Designing a minibinder against a DUF2487 domain-containing protein

The starting design is a 66-residue minibinder that sits against its target, a DUF2487 domain-containing protein from Bacillaceae, using helices 3 and 4 and neighbouring loops. All structures and outcomes here are computed, with binding judged from the interfaces of predicted complexes rather than measured.

Target sequence: MQWKVEDVHMYVKAREYVDTLLIPMTPISYGGEQDELKSLAFQSEFLSVFLSELEKSFKGRVFLSPSYTYSTTSMMEEEIKRLNSWCERAIADGFQHVFLFTLDSKWKVKERELNGSLMWIPTGGVDSIHTQEGVHFVQSQIGQVTELITSYWKQ

Starting design: MERKMTKEELRELLRRLESGELTAEQASSRLYEGFEFFSEEMRKVAEKLGPEYVKRDIKFARAVLA

This is the structural model for those sequences.
């Protein structure tokens, strides 16, 4: 299910069974050089395509949240507090699993401080989702993340 | 791929399950193939996790119709 009016109607009817929240973590900056901005935009494009496809696989159990969007110039302590507030609210609202999706290694270093389960996806040098290499990367990550999420559902 | 199940087809499937005309396995097979909120990936997970996962999915389908 996604954050759309048509999905919200069904979500309210079945919310106790939609127990898994997927939160994309989208970095932004308006300052900086072209290569930095392209890298940040790629992270946003990747998360959008990847999580849209992952959500299609598990519509009846997962909710794809709007992005947690953060400035690359923000203090990490402030961002951790804010993100943890999102996670705590989601748990209070009935989600049993909150997954946080990032390509940004700064979050990986702070994984133990997060109130959600971090899914860190290193790019491995991929810089476009529109190439054959990019499509294969997305498909490979869907497979790996599906296995991880299924292990959480097993418990 | 099988066509998506209509709301009326879903109601009839769930009625046949409640009456005992269908087993949970027979009903779940139709749901994973035809219900718009389910998928082949969910069927594969249900095979790993077993009957309680399938029961959860059936309850979801009933709640959507309510």
């Amino acid at each position: 299910m996604q954050w759309k009016v048509e999905d919200v109607h069904m979500y309210v009817k079945a919310r106790e069974y939609v127990d898994t929240l997927l939160i994309p973590m989208t970095p932004i900056s308006y300052g900086g050089e072209q290569d930095e901005l392209k890298s940040l935009a790629f992270q946003s494009e990747f998360l959008s395509v990847f999580l849209s496809e992952l959500e299609k696989s598990f519509k009846g159990r997962v909710f794809l949240s709007p992005s947690y969007t953060y400035s690359t110039t923000s203090m990490m302590e402030e961002e951790i507090k804010r993100l943890n507030s999102w996670c705590e609210r989601a748990i209070a609202d009935g989600f049993q699993h909150v997954f946080l999706f990032t390509l940004d290694s700064k979050w990986k270093v702070k994984e133990r401080e997060l109130n959600g389960s971090l899914m860190w996806i290193p790019t491995g040098g991929v810089d476009s989702i529109h190439t054959q290499e990019g499509v294969h990367f997305v498909q490979s990550q869907i497979g790996q993340v599906t296995e991880l999420i299924t292990s959480y559902w097993k418990q | 791929m099988e066509r998506k199940m209509t709301k009326e087809e879903l109601r009839e499937l769930l009625r046949r399950l409640e009456s005992g005309e269908l087993t949970a396995e027979q009903a779940s097979s139709r749901l994973y193939e035809g219900f718009e909120f389910f998928s082949e990936e969910m069927r594969k997970v249900a095979e790993k996790l077993g009957p309680e996962y399938v029961k959860r999915d059936i309850k979801f389908a009933r709640a959507v119709l309510a």

Residues belong to the binder unless labelled as the target's. In the loop before helix 3, F37 rests on target M1 and M10. Helix 3 lays M42, V45 and L49 along a strip running from target F58 to W153. In helix 4, R56 forms a salt bridge with target D19, and F60 nestles among target M1, A14, Y17, V18 and G60. Each trial mutates the current lead, the best design so far.

1. V45→T + K59→W + A63→F. V45 in helix 3 touches target F58, T150 and W153, while K59 and A63 in helix 4 both meet target Y17. For this variant, we'd expect binding to be weaker than the starting design's. It has no reliable predicted pose. A more polar residue at 45 or crowding by the two new rings could be responsible, but the effects cannot be separated.

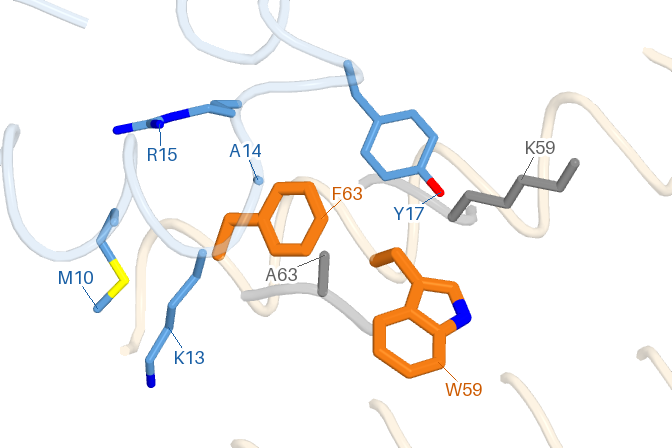
A63→F and K59→W overlaid on the earlier pose near target K13, A14 and Y17, with old side chains gray, new ones orange and target residues blue. These views use one predicted model apiece and draw its polar contacts as dashes; the discussion ignores those that don't recur across predictions.

2. L49→Y. This helix 3 leucine lies against target W153 and K154. In the mutant, predicted binding is preserved, and the current lead stays. Tyrosine keeps target K154 and trades target W153 for T150, while several other contacts rearrange. The position appears to have room for a ring without profiting from it.

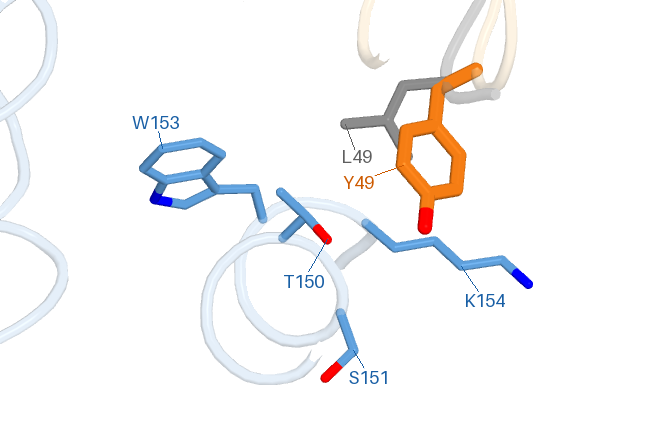
L49→Y beside target T150, W153 and K154.

3. R56→K. Besides pairing with target D19, this helix 4 arginine hydrogen-bonds to the backbone of target E16 and Y17. The mutation may render the binder less potent at binding the target than the current lead, according to the prediction. No dependable placement emerges. Since the charge is retained, the likely loss is arginine's longer reach and its ability to donate hydrogen bonds from a broad, flat group.

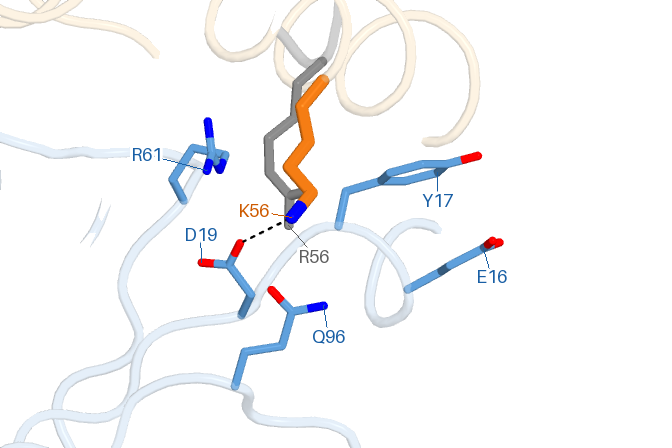
R56→K among target E16, Y17, D19 and R61.

4. S39→T + M42→E + D57→A. Loop residue S39 hydrogen-bonds to the backbone of target S57, M42 in helix 3 touches target F58, and D57 in helix 4 has no consistent target partner. With these mutations, the modelled complex seems far more loosely bound. Its arrangement is uncertain. A carboxylate beside a phenylalanine ring is a plausible cost, though either other mutation may contribute.

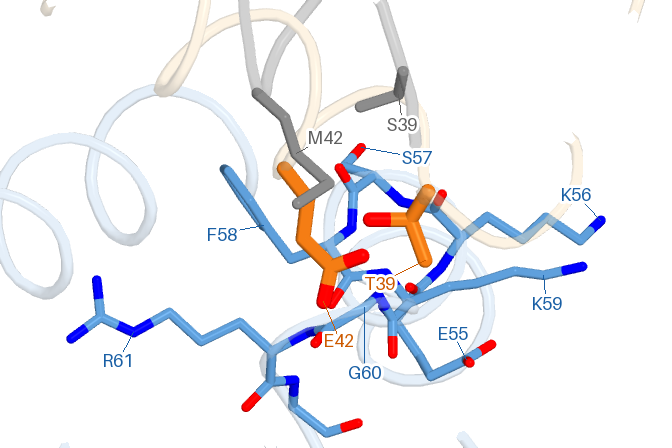
M42→E and S39→T overlaid on the earlier pose near target K56, S57, F58 and K59.

5. E36→D. This loop glutamate only grazes target K59. Judged against the current lead, the mutation confers no real change in predicted binding and is not kept. Aspartate makes no lasting contact, and nearby interactions reshuffle: F37 loses its backbone hydrogen bond to target G60, while S39 switches to the backbone of target K56. Gains and losses seem to balance.

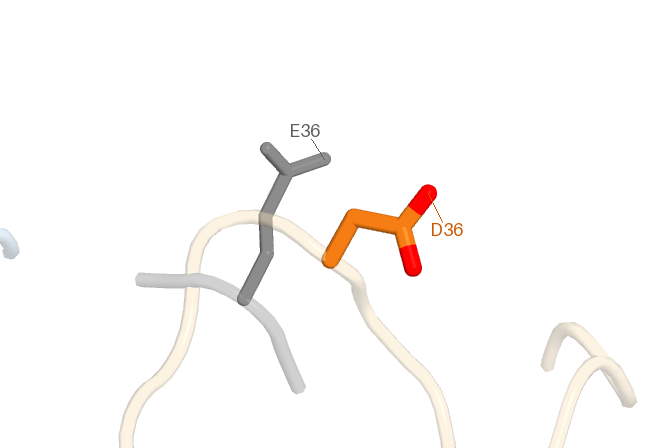
E36→D, with no target residue close enough to draw.

6. E2→K + L49→M + Y53→Q. Loop residue E2 makes no regular target contact, L49 touches target W153 and K154, and Y53 in helix 4 leans on target R61 and W153. After these mutations, the binder is predicted to hold the target more tightly than the current lead does, and all three are carried forward. M49 spans target T150, W153 and K154, Q53 hydrogen-bonds to target R61, and K2 remains unengaged. Flexible packing and a polar partner for the arginine could both help, but neither is tested alone.

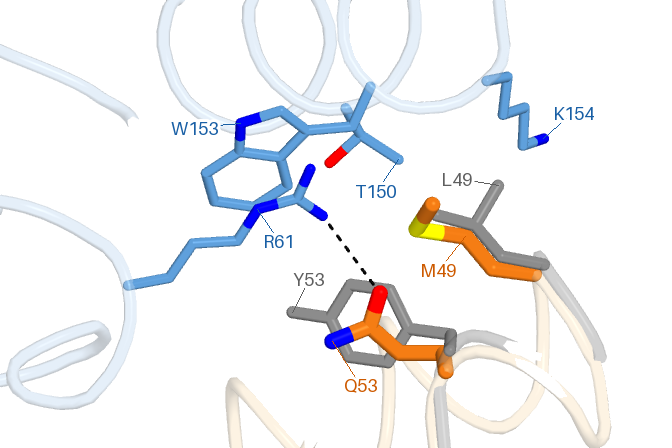
L49→M and Y53→Q with target R61, T150, W153 and K154.

7. A63→P. The alanine sits in helix 4 against target A14 and Y17. For the proline variant, we'd expect binding to be far weaker than the current lead's. The binder cannot be placed with confidence. Proline lacks the amide hydrogen used in helical bonding, so it probably distorts the stretch that presents F60 and V64 to the target.

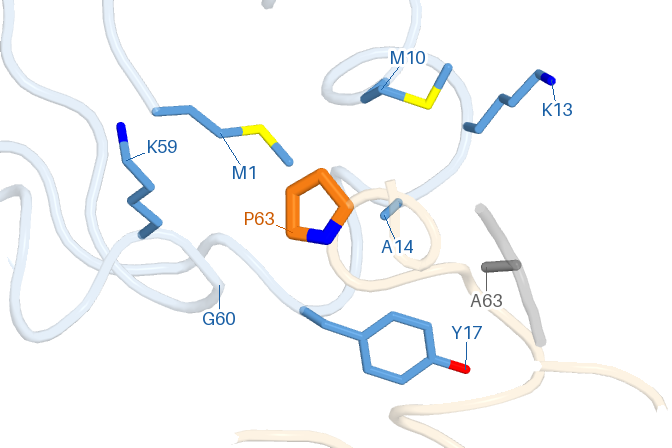
A63→P overlaid on the earlier pose near target M10, K13, A14 and Y17.

8. K59→L. The binder's K59, in helix 4, lies along target Y17. In this mutant, predicted binding is sharply diminished. There is no trustworthy pose from which to read contacts. Leucine often suits an aromatic neighbour, but its shorter, branched shape may fit here less well than lysine's flexible chain.

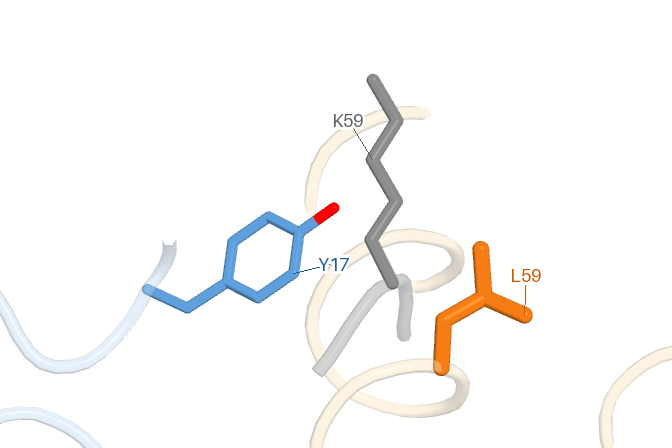
K59→L overlaid on the earlier pose beside target Y17.

9. M49→E + R56→Y + A66→D. M49 covers target T150, W153 and K154, R56 engages target Y17, D19 and R61, and the terminal A66 just brushes target K13. These mutations may render the binder far less potent than the current lead in predicted binding. No clear docking arrangement results. Losing the salt bridge and putting charge at a largely nonpolar contact are both reasonable suspects.

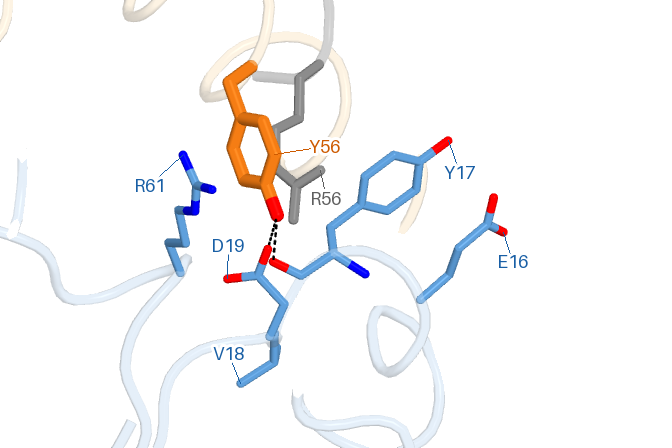
R56→Y near target E16, Y17, D19 and R61.

10. M42→N. In the current lead, this helix 3 methionine contacts target F58 and G60. With asparagine, the modelled complex seems more tightly bound, and the variant becomes the current lead. N42 rests against target K59 and hydrogen-bonds to its backbone, while making a main-chain hydrogen bond with target K56. F38 and E41 also gain contacts, with target K59 and K56 respectively. A short amide apparently suits the backbone groups exposed where the target's helix gives way to a loop.

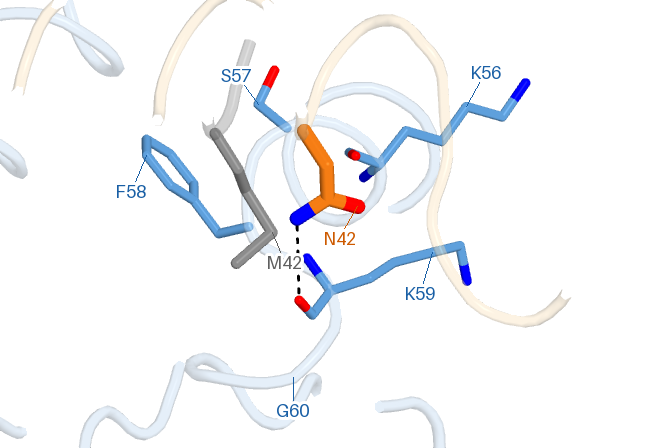
M42→N alongside target K56, F58, K59 and G60.

11. E41→D + N42→Q + R56→S. E41 in helix 3 touches target K56 and S57, N42 bonds to the nearby target backbone, and R56 holds target Y17 and D19. Judged against the current lead, the combination confers greatly diminished predicted binding. The pose is left unresolved. Serine probably cannot replace arginine's interactions, and the two length changes may misalign polar groups, but their shares are unknown.

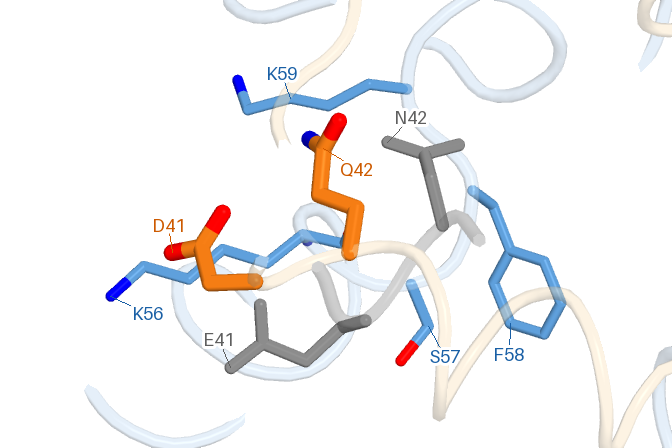
N42→Q and E41→D overlaid on the earlier pose near target K56, S57, F58 and K59.

12. K59→M. The binder's lysine has one target partner, Y17. After the mutation, the binder is expected to hold on about as tightly as the current lead does, so lysine stays. Methionine keeps that contact, and a salt bridge appears between K48 and target E147. Taken with the leucine result, this suggests that a long, unbranched chain matters more here than positive charge.

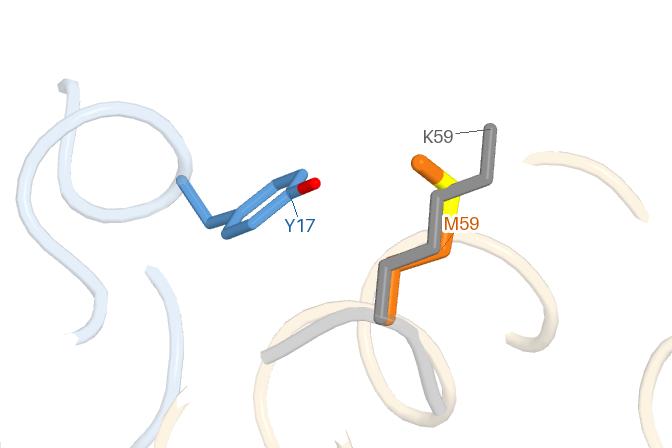
K59→M beside target Y17.

13. A63→E. The small helix 4 side chain meets target A14 and Y17. For this variant, we'd expect binding on par with the current lead's, and alanine is retained. Glutamate touches the same two residues. The site seems to accept some extra length and charge, which supports a backbone explanation for the proline result.

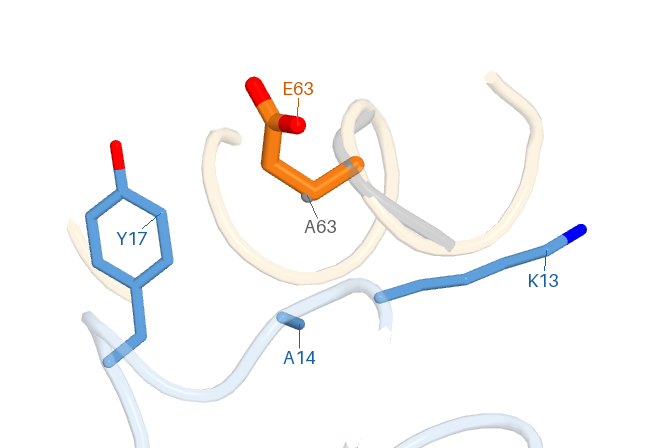
A63→E next to target K13, A14 and Y17.

14. N42→E. The asparagine residue hydrogen-bonds with the backbone of target K56 and K59. In the mutant, computed binding is greatly diminished. No convincing pose is found. Glutamate is longer and charged, and its side chain cannot donate a hydrogen bond, so it is probably a poor partner for backbone carbonyls.

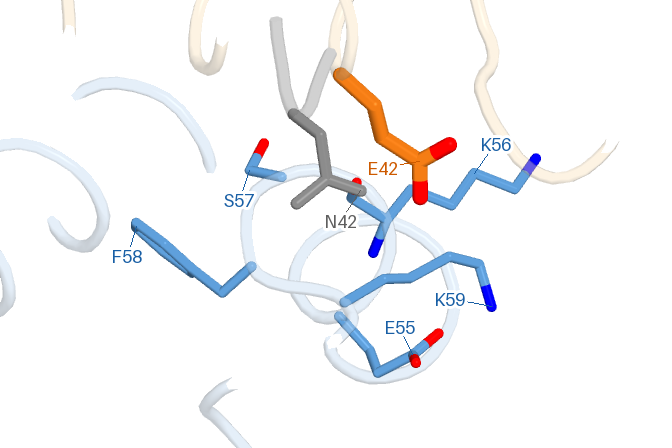
N42→E overlaid on the earlier pose near target E55, K56, F58 and K59.

15. F37→L. This loop phenylalanine now lies against target M1, M10 and K59. Leucine may leave the binder about as potent as the current lead, by the prediction, and is not adopted. It keeps target M10 and K59. Elsewhere, E41 and N42 lose their contacts with target K56, while K48 pairs with target E147. A smaller hydrophobic group appears sufficient.

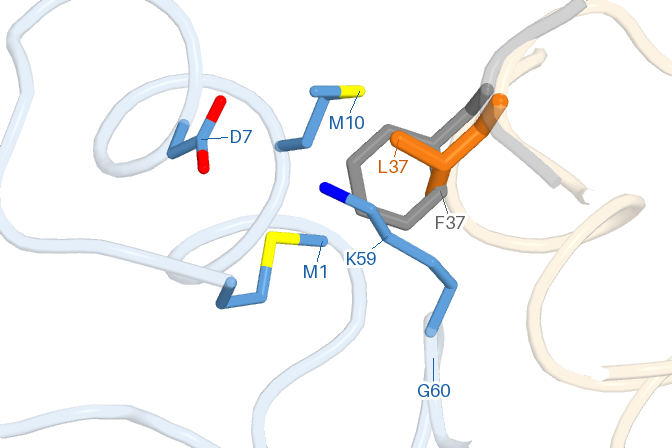
F37→L among target M1, M10 and K59.

16. F37→D. The same ring, touching target M1, M10 and K59, is exchanged for a short acid. With aspartate, the modelled complex seems far more loosely bound. D37 scarcely reaches target M10 and K59, the binder shifts, and E41 and N42 lose contact with target K56. Leucine also gave up those last contacts, so the likelier cause is lost hydrophobic packing, with a charge now facing methionine.

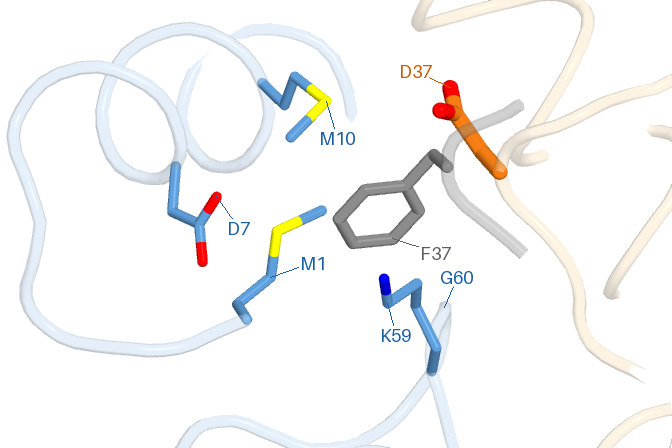
F37→D with target M1, D7, M10 and K59.

17. N42→F. The asparagine fits against the target backbone at K56 and K59. Judged against the current lead, phenylalanine confers much weaker predicted binding. The complex has no well-defined pose. Flexible methionine was tolerated here, so the rigid bulk of the ring probably adds a penalty beyond the loss of the side-chain hydrogen bond.

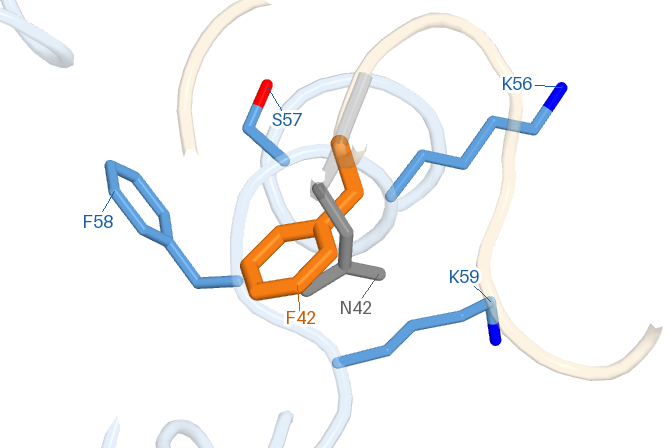
N42→F overlaid on the earlier pose near target K56, S57, F58 and K59.

18. M5→L. This methionine, in a loop near the binder's N terminus, has no persistent target contact. After the mutation, the binder is predicted to hold on more tightly than the current lead does, and leucine is kept. L5 does not engage the target either, and E41 loses its contact with target S57. The contacts do not explain the gain.

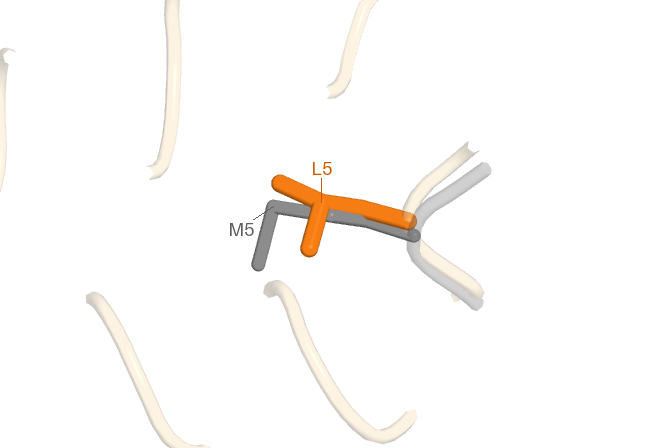
M5→L, with no target residue near enough to show.

The best design overall comes from trial 18 and carries E2→K + M5→L + M42→N + L49→M + Y53→Q. Its interface is confidently modelled, and its predicted binding is far better than the starting design's.

Final design: MKRKLTKEELRELLRRLESGELTAEQASSRLYEGFEFFSEENRKVAEKMGPEQVKRDIKFARAVLA

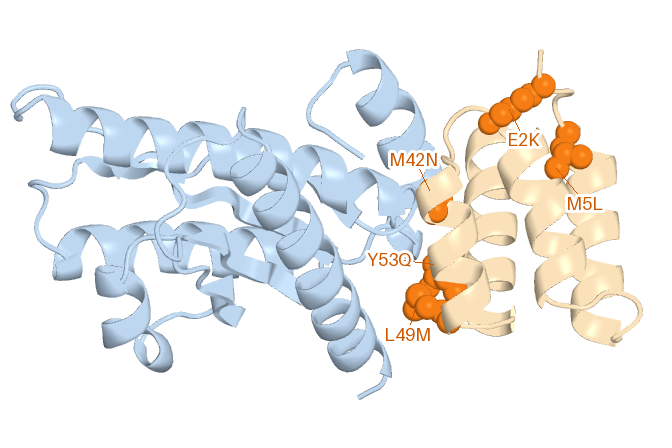
The whole final complex, with the target pale blue, the binder pale orange and side chains that differ from the start as orange spheres.

What does this target want from a binder? On helix 4, the predictions favor arginine at 56, reaching target D19 and the backbone of target Y17. They favor a long, unbranched side chain at 59 and a helix-compatible one at 63, both against target Y17. F60 makes broad contacts there, and V64 meets target M10, although neither is tested by mutation.

On helix 3, they favor asparagine at 42, offering a compact amide to the backbone of target K59. V45 covers target F58, and a hydrophobic residue at loop position 37, phenylalanine or leucine, covers target M10. Methionine at 49 against target W153 and glutamine at 53 beside target R61 are favored as part of a group with K2. Leucine at 5 helps for reasons the interface does not reveal.

The predictions argue against lysine at 56, glutamate or phenylalanine at 42, aspartate at 37, leucine at 59 and proline at 63. Matching charge or hydrophobicity alone appears insufficient on this surface, where side-chain shape and hydrogen-bond geometry also count.